The target was a DUF7662 domain-containing protein from Chloroflexota.

Target sequence: MLMAKYRPLAKFLEDSARTEGTVILSFAQIEDVTGTALPASARAYRSWWGNDSYHVQAVAWRAAGWRVFKVDMGRQVVTFIRAS

Starting nanobody, numbered sequentially along the chain: QVQLQESGGGLVQAGGSLRLSCAASGRTDNTELMAWFRQTPGKEREFVAAIDRSGTITLYADSVKGRLTISRGNAKNTVSLQMNVLKPDDTAVYYCAAITLYGLIQKNYWGQGTQVTVSS

Modelled complex:
Amino acid sequence: MLMAKYRPLAKFLEDSARTEGTVILSFAQIEDVTGTALPASARAYRSWWGNDSYHVQAVAWRAAGWRVFKVDMGRQVVTFIRAS
Amino acid sequence: QVQLQESGGGLVQAGGSLRLSCAASGRTDNTELMAWFRQTPGKEREFVAAIDRSGTITLYADSVKGRLTISRGNAKNTVSLQMNVLKPDDTAVYYCAAITLYGLIQKNYWGQGTQVTVSS
Repeated sequence: MLMAKYRPLAKFLEDSARTEGTVILSFAQIEDVTGTALPASARAYRSWWGNDSYHVQAVAWRAAGWRVFKVDMGRQVVTFIRAS
Repeated sequence: QVQLQESGGGLVQAGGSLRLSCAASGRTDNTELMAWFRQTPGKEREFVAAIDRSGTITLYADSVKGRLTISRGNAKNTVSLQMNVLKPDDTAVYYCAAITLYGLIQKNYWGQGTQVTVSS
């Protein structure tokens, strides 16, 4: 049921795929896109941003054809790459 | 502000190996990652592999996992793509890319490309 929370992010990435192969978003920009705060675990653990199908947020960006390449916890930015 | 030069392309038989290299020059201090993309005529560029500044974080397209390896080269601001067990489907122009971030402003830089041709 948490997949709906991240559907706006998936939509944003789908729309970006028309013009971009790489998208870098801050945590704040992701919260603006989803309309809700990131969970504490997203701010505490790099593993939250992993591409495993175990993570409902990862199911969303993977279904859009994107993968997280890197998260910079200090700068609070995430790099997505269009992988498919 | 960033200039990229690919080298190492050529003609190789199926099952063979090739090593591509890419050197970045200019204002490279805000480079977040370097990557390889490839393109065949009539198709969009497709992602191949990416590596971060430190060389410890990599990502590969599913179609190349286990056959292609991206690494940082010996020279500063250089990346390499080791290409093994090459297939005719790997025939493409290979482009090096550098992605920079200044604040939240992202910029993408591309090389001119190097042709890889895999004969059967």

All structures here were modeled, and every statement about binding is a prediction drawn from those models rather than a measurement.

The first variant, T31I, left predicted binding essentially unchanged. Neither threonine nor isoleucine at this CDR1 position made a lasting contact with the target, so the extra hydrophobic surface apparently had nothing to rest against. The starting design remained the incumbent.

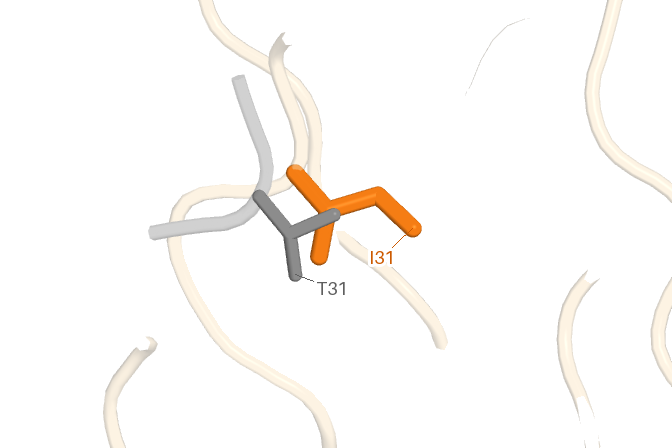
T31I, with no target residue near enough to draw; close-ups show the old side chain in gray, the new one in orange and target residues in blue. In every panel, a dashed line is a polar contact in that particular model; the text follows the consensus of the predictions, so the two can differ.

E32Y+I57Y came out behind in the prediction. In CDR1, E32 had formed a salt bridge with target R75, whereas the tyrosine lay against target I24 and T79 and hydrogen-bonded to the latter. In CDR2, Y57 kept the isoleucine's contacts with target F69 and K70 and added a hydrogen bond to target R46. Elsewhere, binder Q106 lost its hydrogen bond to the backbone of target I24. The new contacts may have been poor compensation for a charge pair and a backbone bond, although the cost could not be assigned to either mutation.

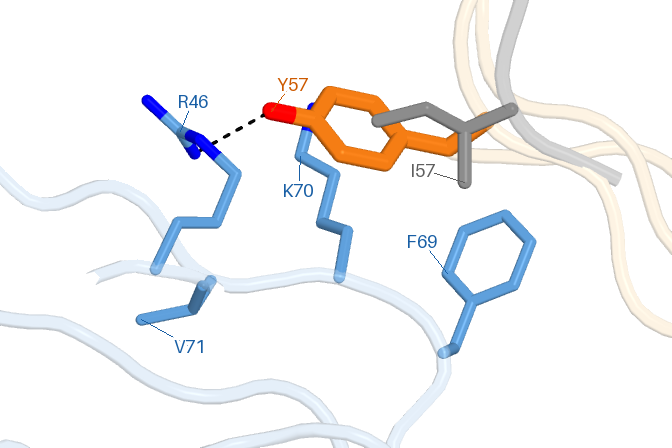
I57Y beside target R46, F69, K70 and V71.

With E32H+L104A, computed binding went down sharply, and the model could no longer place the nanobody with confidence. Histidine removed the negative charge that had paired with target R75, while alanine shortened a CDR3 leucine that had only grazed target S26, Q29 and V77. Both variants lacking E32 had now lost ground, which suggested that its salt bridge mattered, but each carried a second mutation.

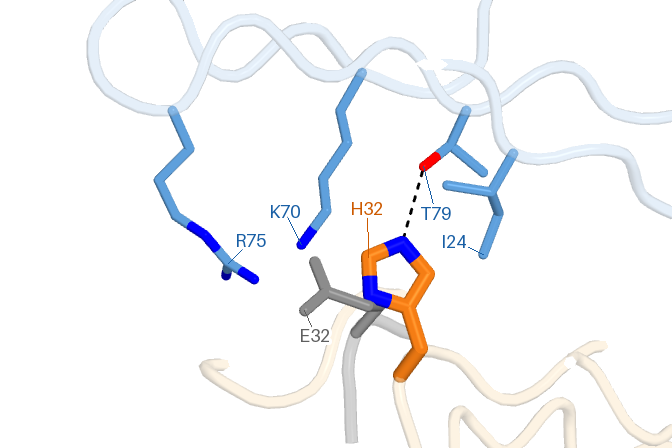
E32H with target I24, K70, R75 and T79.

I57T made no appreciable difference in silico. The threonine sat against target F69 and K70 just as the isoleucine had. Both side chains branch at the beta carbon, and the smaller, more polar one seemed sufficient here. The mutation was not kept at this point.

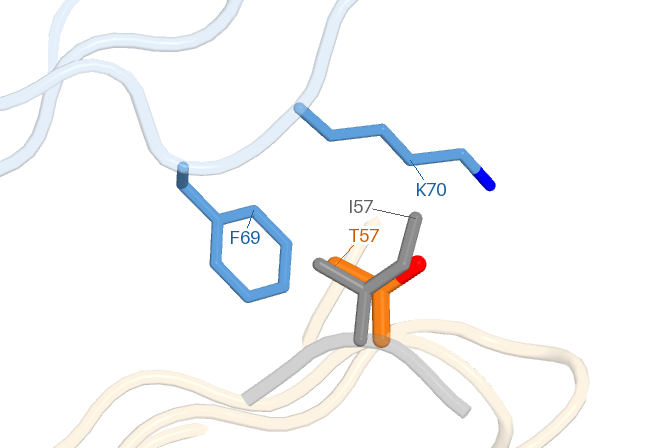
I57T next to target F69 and K70.

L33E+T58S produced a large predicted loss and left no reliable docking arrangement. L33 in CDR1 had rested on the ring of target F69, which T58 in CDR2 only brushed. Burying a carboxylate against an aromatic face costs hydration without supplying a counter-charge, so L33E seemed the likelier cause, though it was not tested separately.

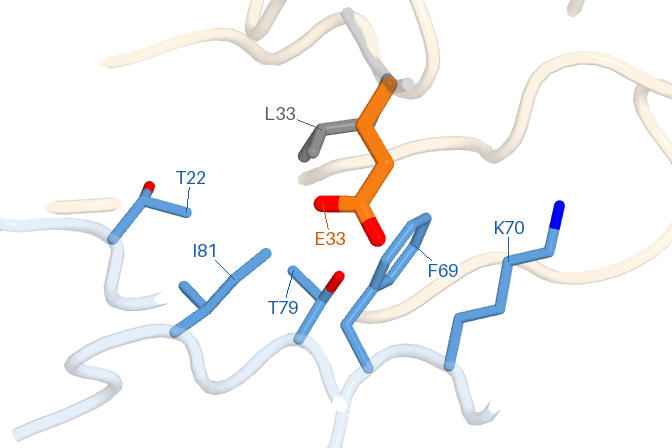
L33E, superimposed on the earlier design's pose, with target T22, F69, K70, T79 and I81.

T58I+L101W underperformed badly in silico, with no dependable placement on the target. The first mutation enlarged a residue at the margin of target F69. The second put a bulky indole in CDR3, where leucine had made a hydrophobic contact with target I24. This pair alone could not show which was responsible.

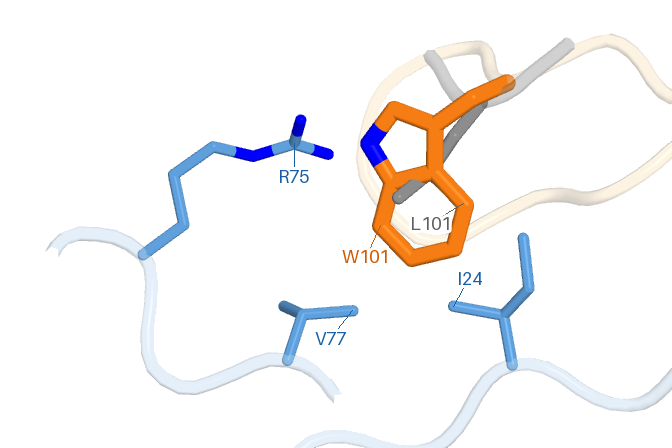
L101W from the double mutant, with target I24, R75 and V77.

For L101W by itself, predicted binding was also far weaker, and the binding mode was again uncertain. The tryptophan was therefore enough to account for the previous result, leaving the effect of T58I unknown. A large, rigid ring probably could not fit the space that leucine occupied against target I24.

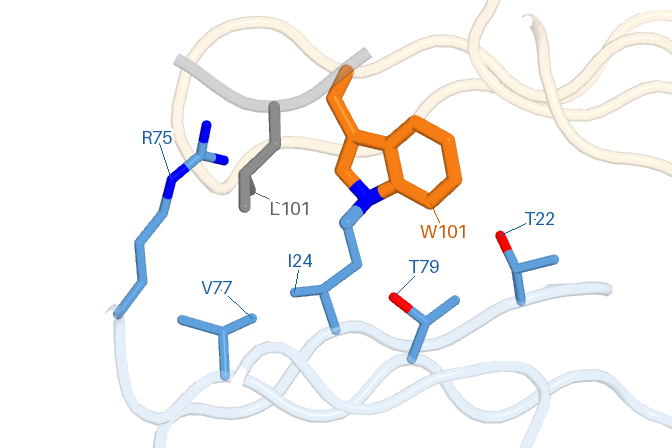
L101W alone, with target T22, I24, R75, V77 and T79.

L101K came out far behind in the prediction, and the model settled on no convincing complex. Lysine is flexible, but it replaced a branched hydrocarbon with a charged chain beside target I24 and near the positive target R75. Together with the tryptophan result, this suggested that the position needed both moderate size and nonpolar character.

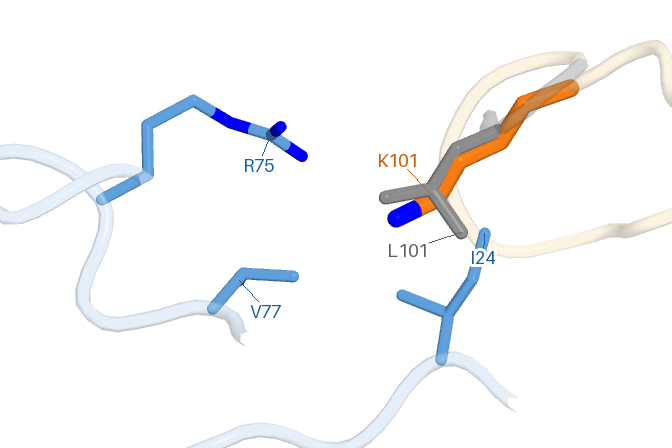
L101K near target I24, R75 and V77.

R53G gave a predicted gain and became the incumbent. Neither the arginine nor the glycine in this CDR2 position touched the target consistently, so direct contacts did not explain the result. Glycine may have let the loop relax, or removing a positive charge may have eased the approach to a surface bearing several basic residues.

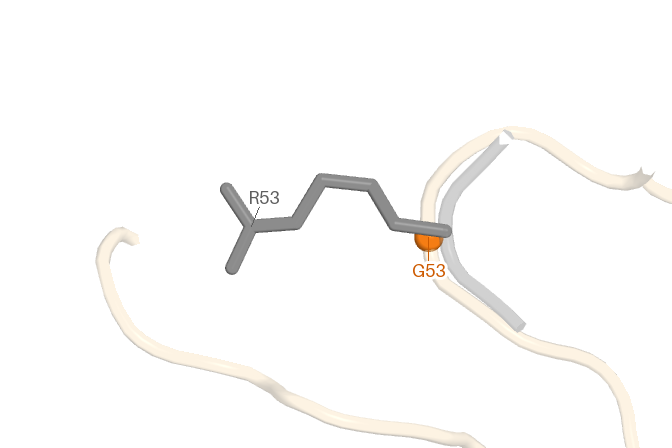
R53G, with no target residue close enough to be drawn.

On that background, I57T+G103R outperformed the incumbent in silico and replaced it, carrying R53G along. T57 preserved the contacts with target F69 and K70, and position 103 in CDR3 made no persistent contact as either glycine or arginine. The additions appeared elsewhere, as binder L33 now reached target T79 and binder I99 reached target I24, hinting at a closer seating of the loops. The earlier neutrality of I57T pointed toward G103R or the combination, but the arginine was never tested alone.

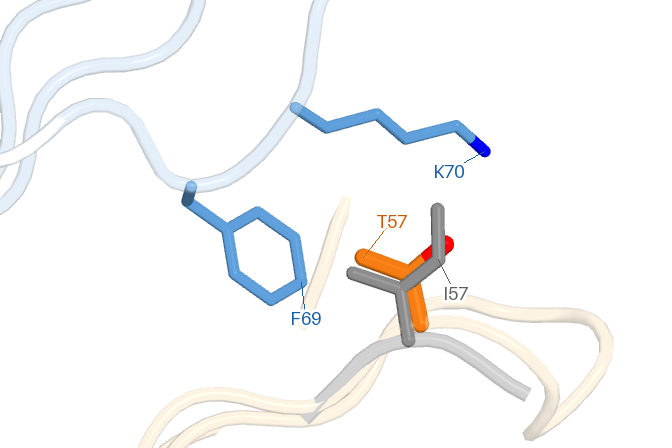
I57T from the double mutant, with target F69 and K70.

Computed binding went down steeply with A50I. Like the alanine, the isoleucine in CDR2 lay against target F69, but it gained no new partner, and binder T57 lost contact with target K70. The likely reading was that a methyl group already filled the available room, and that a larger side chain pushed the surfaces apart.

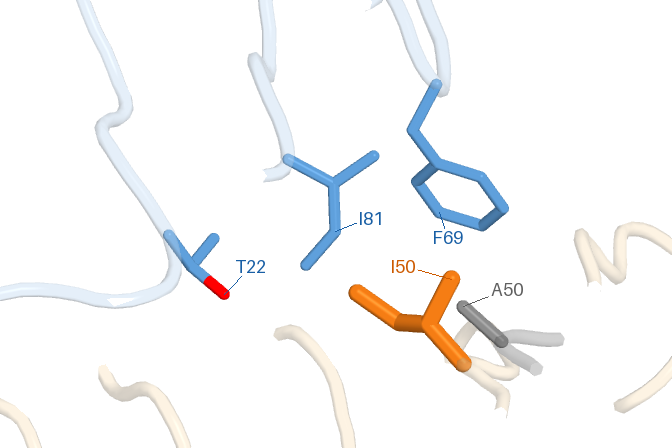
A50I with target T22, F69 and I81.

T57I+N108P brought a large predicted loss. The restored isoleucine still met target F69 and K70, but proline abolished the hydrogen bond from N108 in CDR3 to target E20. Binder L33 also let go of target T79, binder I99 of target I24, and framework D62 of its salt bridge with target R67. Because isoleucine and threonine had earlier been interchangeable at 57, suspicion fell on the proline, which both removes a hydrogen-bond donor and constrains the backbone. The pairing left that unproven.

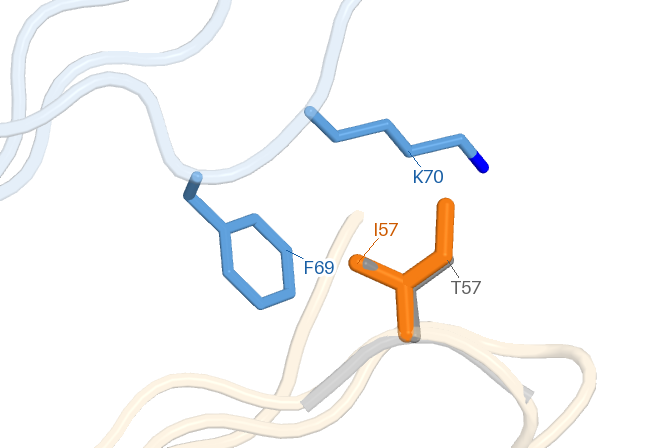
T57I against target F69 and K70.

Predicted binding was much weaker for I51V+L59I, conservative as both CDR2 mutations were. Position 51 only skimmed target F69 with either side chain. L59 had spanned target R67, F69 and I81, whereas the isoleucine no longer reached I81. Contacts from binder L33 to target T79 and from binder T57 to target K70 disappeared too. Moving the branch closer to the backbone plausibly spoiled the fit at 59, though I51V might also have shifted the loop.

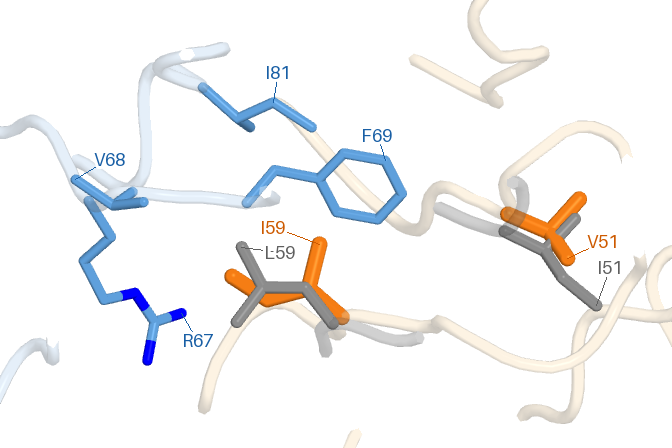
L59I and I51V with target R67, V68, F69 and I81.

Q106F underperformed the incumbent in silico. The CDR3 glutamine had hydrogen-bonded to the backbone of target T22 and I24 while lying along target V23 and I24. Phenylalanine kept the packing but could not make those bonds, and binder L33 lost its contact with target T79. Exposed backbone groups on a strand suit an amide partner, and hydrophobic contact apparently did not make up for its absence.

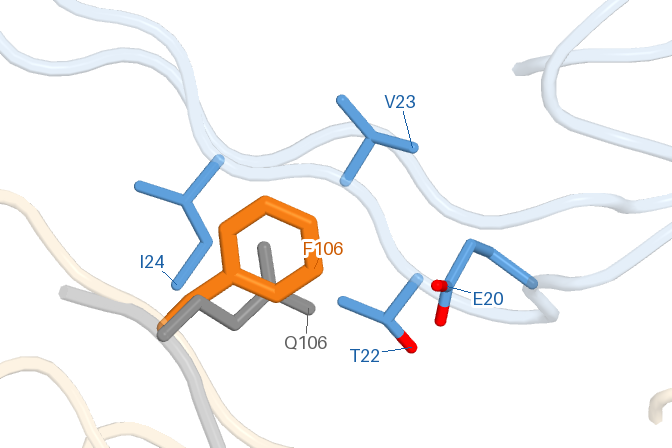
Q106F alongside target E20, T22, V23 and I24.

T58V came out roughly level in the prediction, so the incumbent stayed. Valine has nearly the shape of threonine and made the same glancing contact with target F69, suggesting that the hydroxyl was dispensable. Binder T57 lost its contact with target K70 at no evident cost, so that same loss probably did not explain the large drops seen earlier.

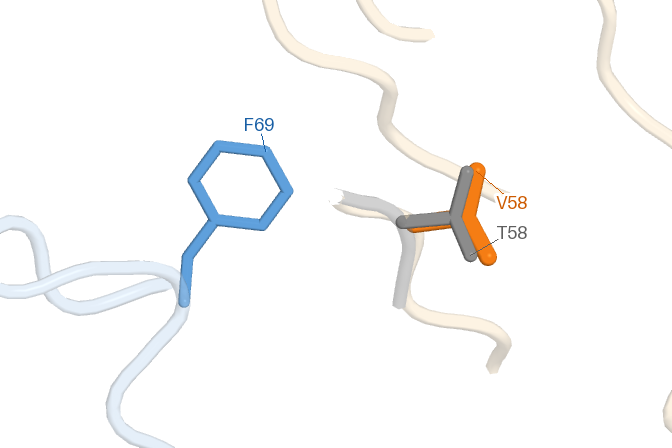
T58V near target F69.

L33I+Q106L fell far behind in the prediction and yielded no trustworthy model of the complex. In the incumbent, L33 had fitted against target F69, T79 and I81, and isoleucine changed the branching at that spot. Leucine at 106 removed the amide that had bonded to the backbone of target T22 and I24. Either change, or both, could have unseated the nanobody.

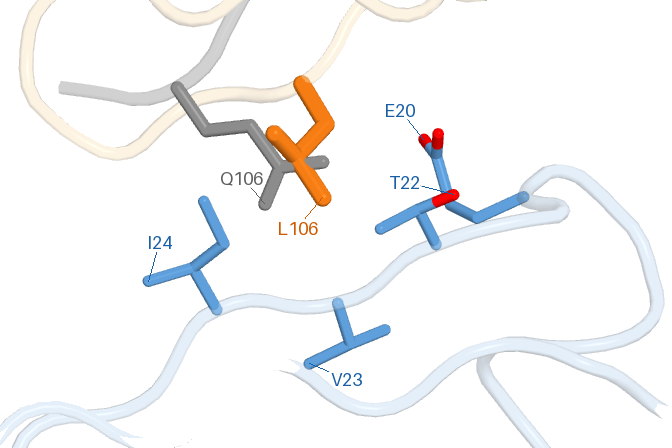
Q106L with target E20, T22, V23 and I24.

The best design overall was R53G+I57T+G103R. Its predicted binding was far stronger than that of the starting nanobody, and its interface was modeled with confidence.

Final sequence: QVQLQESGGGLVQAGGSLRLSCAASGRTDNTELMAWFRQTPGKEREFVAAIDGSGTTTLYADSVKGRLTISRGNAKNTVSLQMNVLKPDDTAVYYCAAITLYRLIQKNYWGQGTQVTVSS

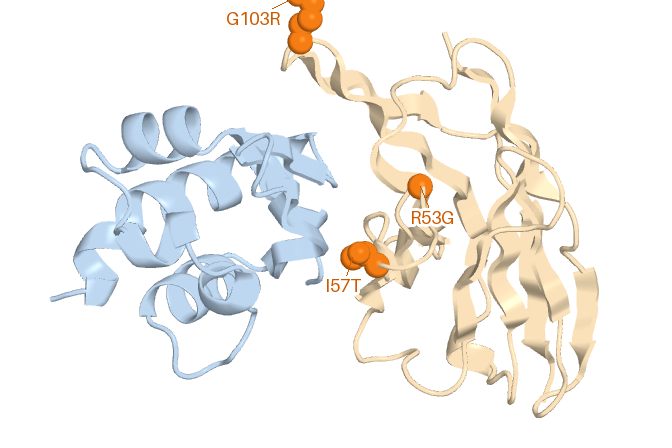
The final complex, with the target in pale blue, the binder in pale orange and side chains that differ from the start as orange spheres.

The predictions favored a binder that covered the target's strands with closely fitted nonpolar side chains. Binder L33, A50 and L59 gathered around target F69, with L33, L59 and framework F47 also covering target I81, while binder I99 and L101 met target I24. The clearest preferences were for a small residue at 50 and a medium aliphatic one at 101. Leucine also appeared preferable at 33 and 59, on the evidence of paired mutations.

Around that core, the favored design kept amides at 106 for the backbone of target T22 and I24, and at 108 for target E20. Its acidic E32, E44, D52 and D62 paired with target R75, R82, K70 and R67, respectively, although none of these salt bridges was tested in isolation. Positions 31, 57 and 58 tolerated the modest swaps tried singly, and the predicted gains came with glycine at 53 and then threonine at 57 together with arginine at 103, none of which added a direct contact. The models argued against extra bulk at 50 or 101, charge on the hydrophobic patches and loss of the amide at 106, and more tentatively against altered branching at 33 or 59, proline at 108 and removal of the acid at 32.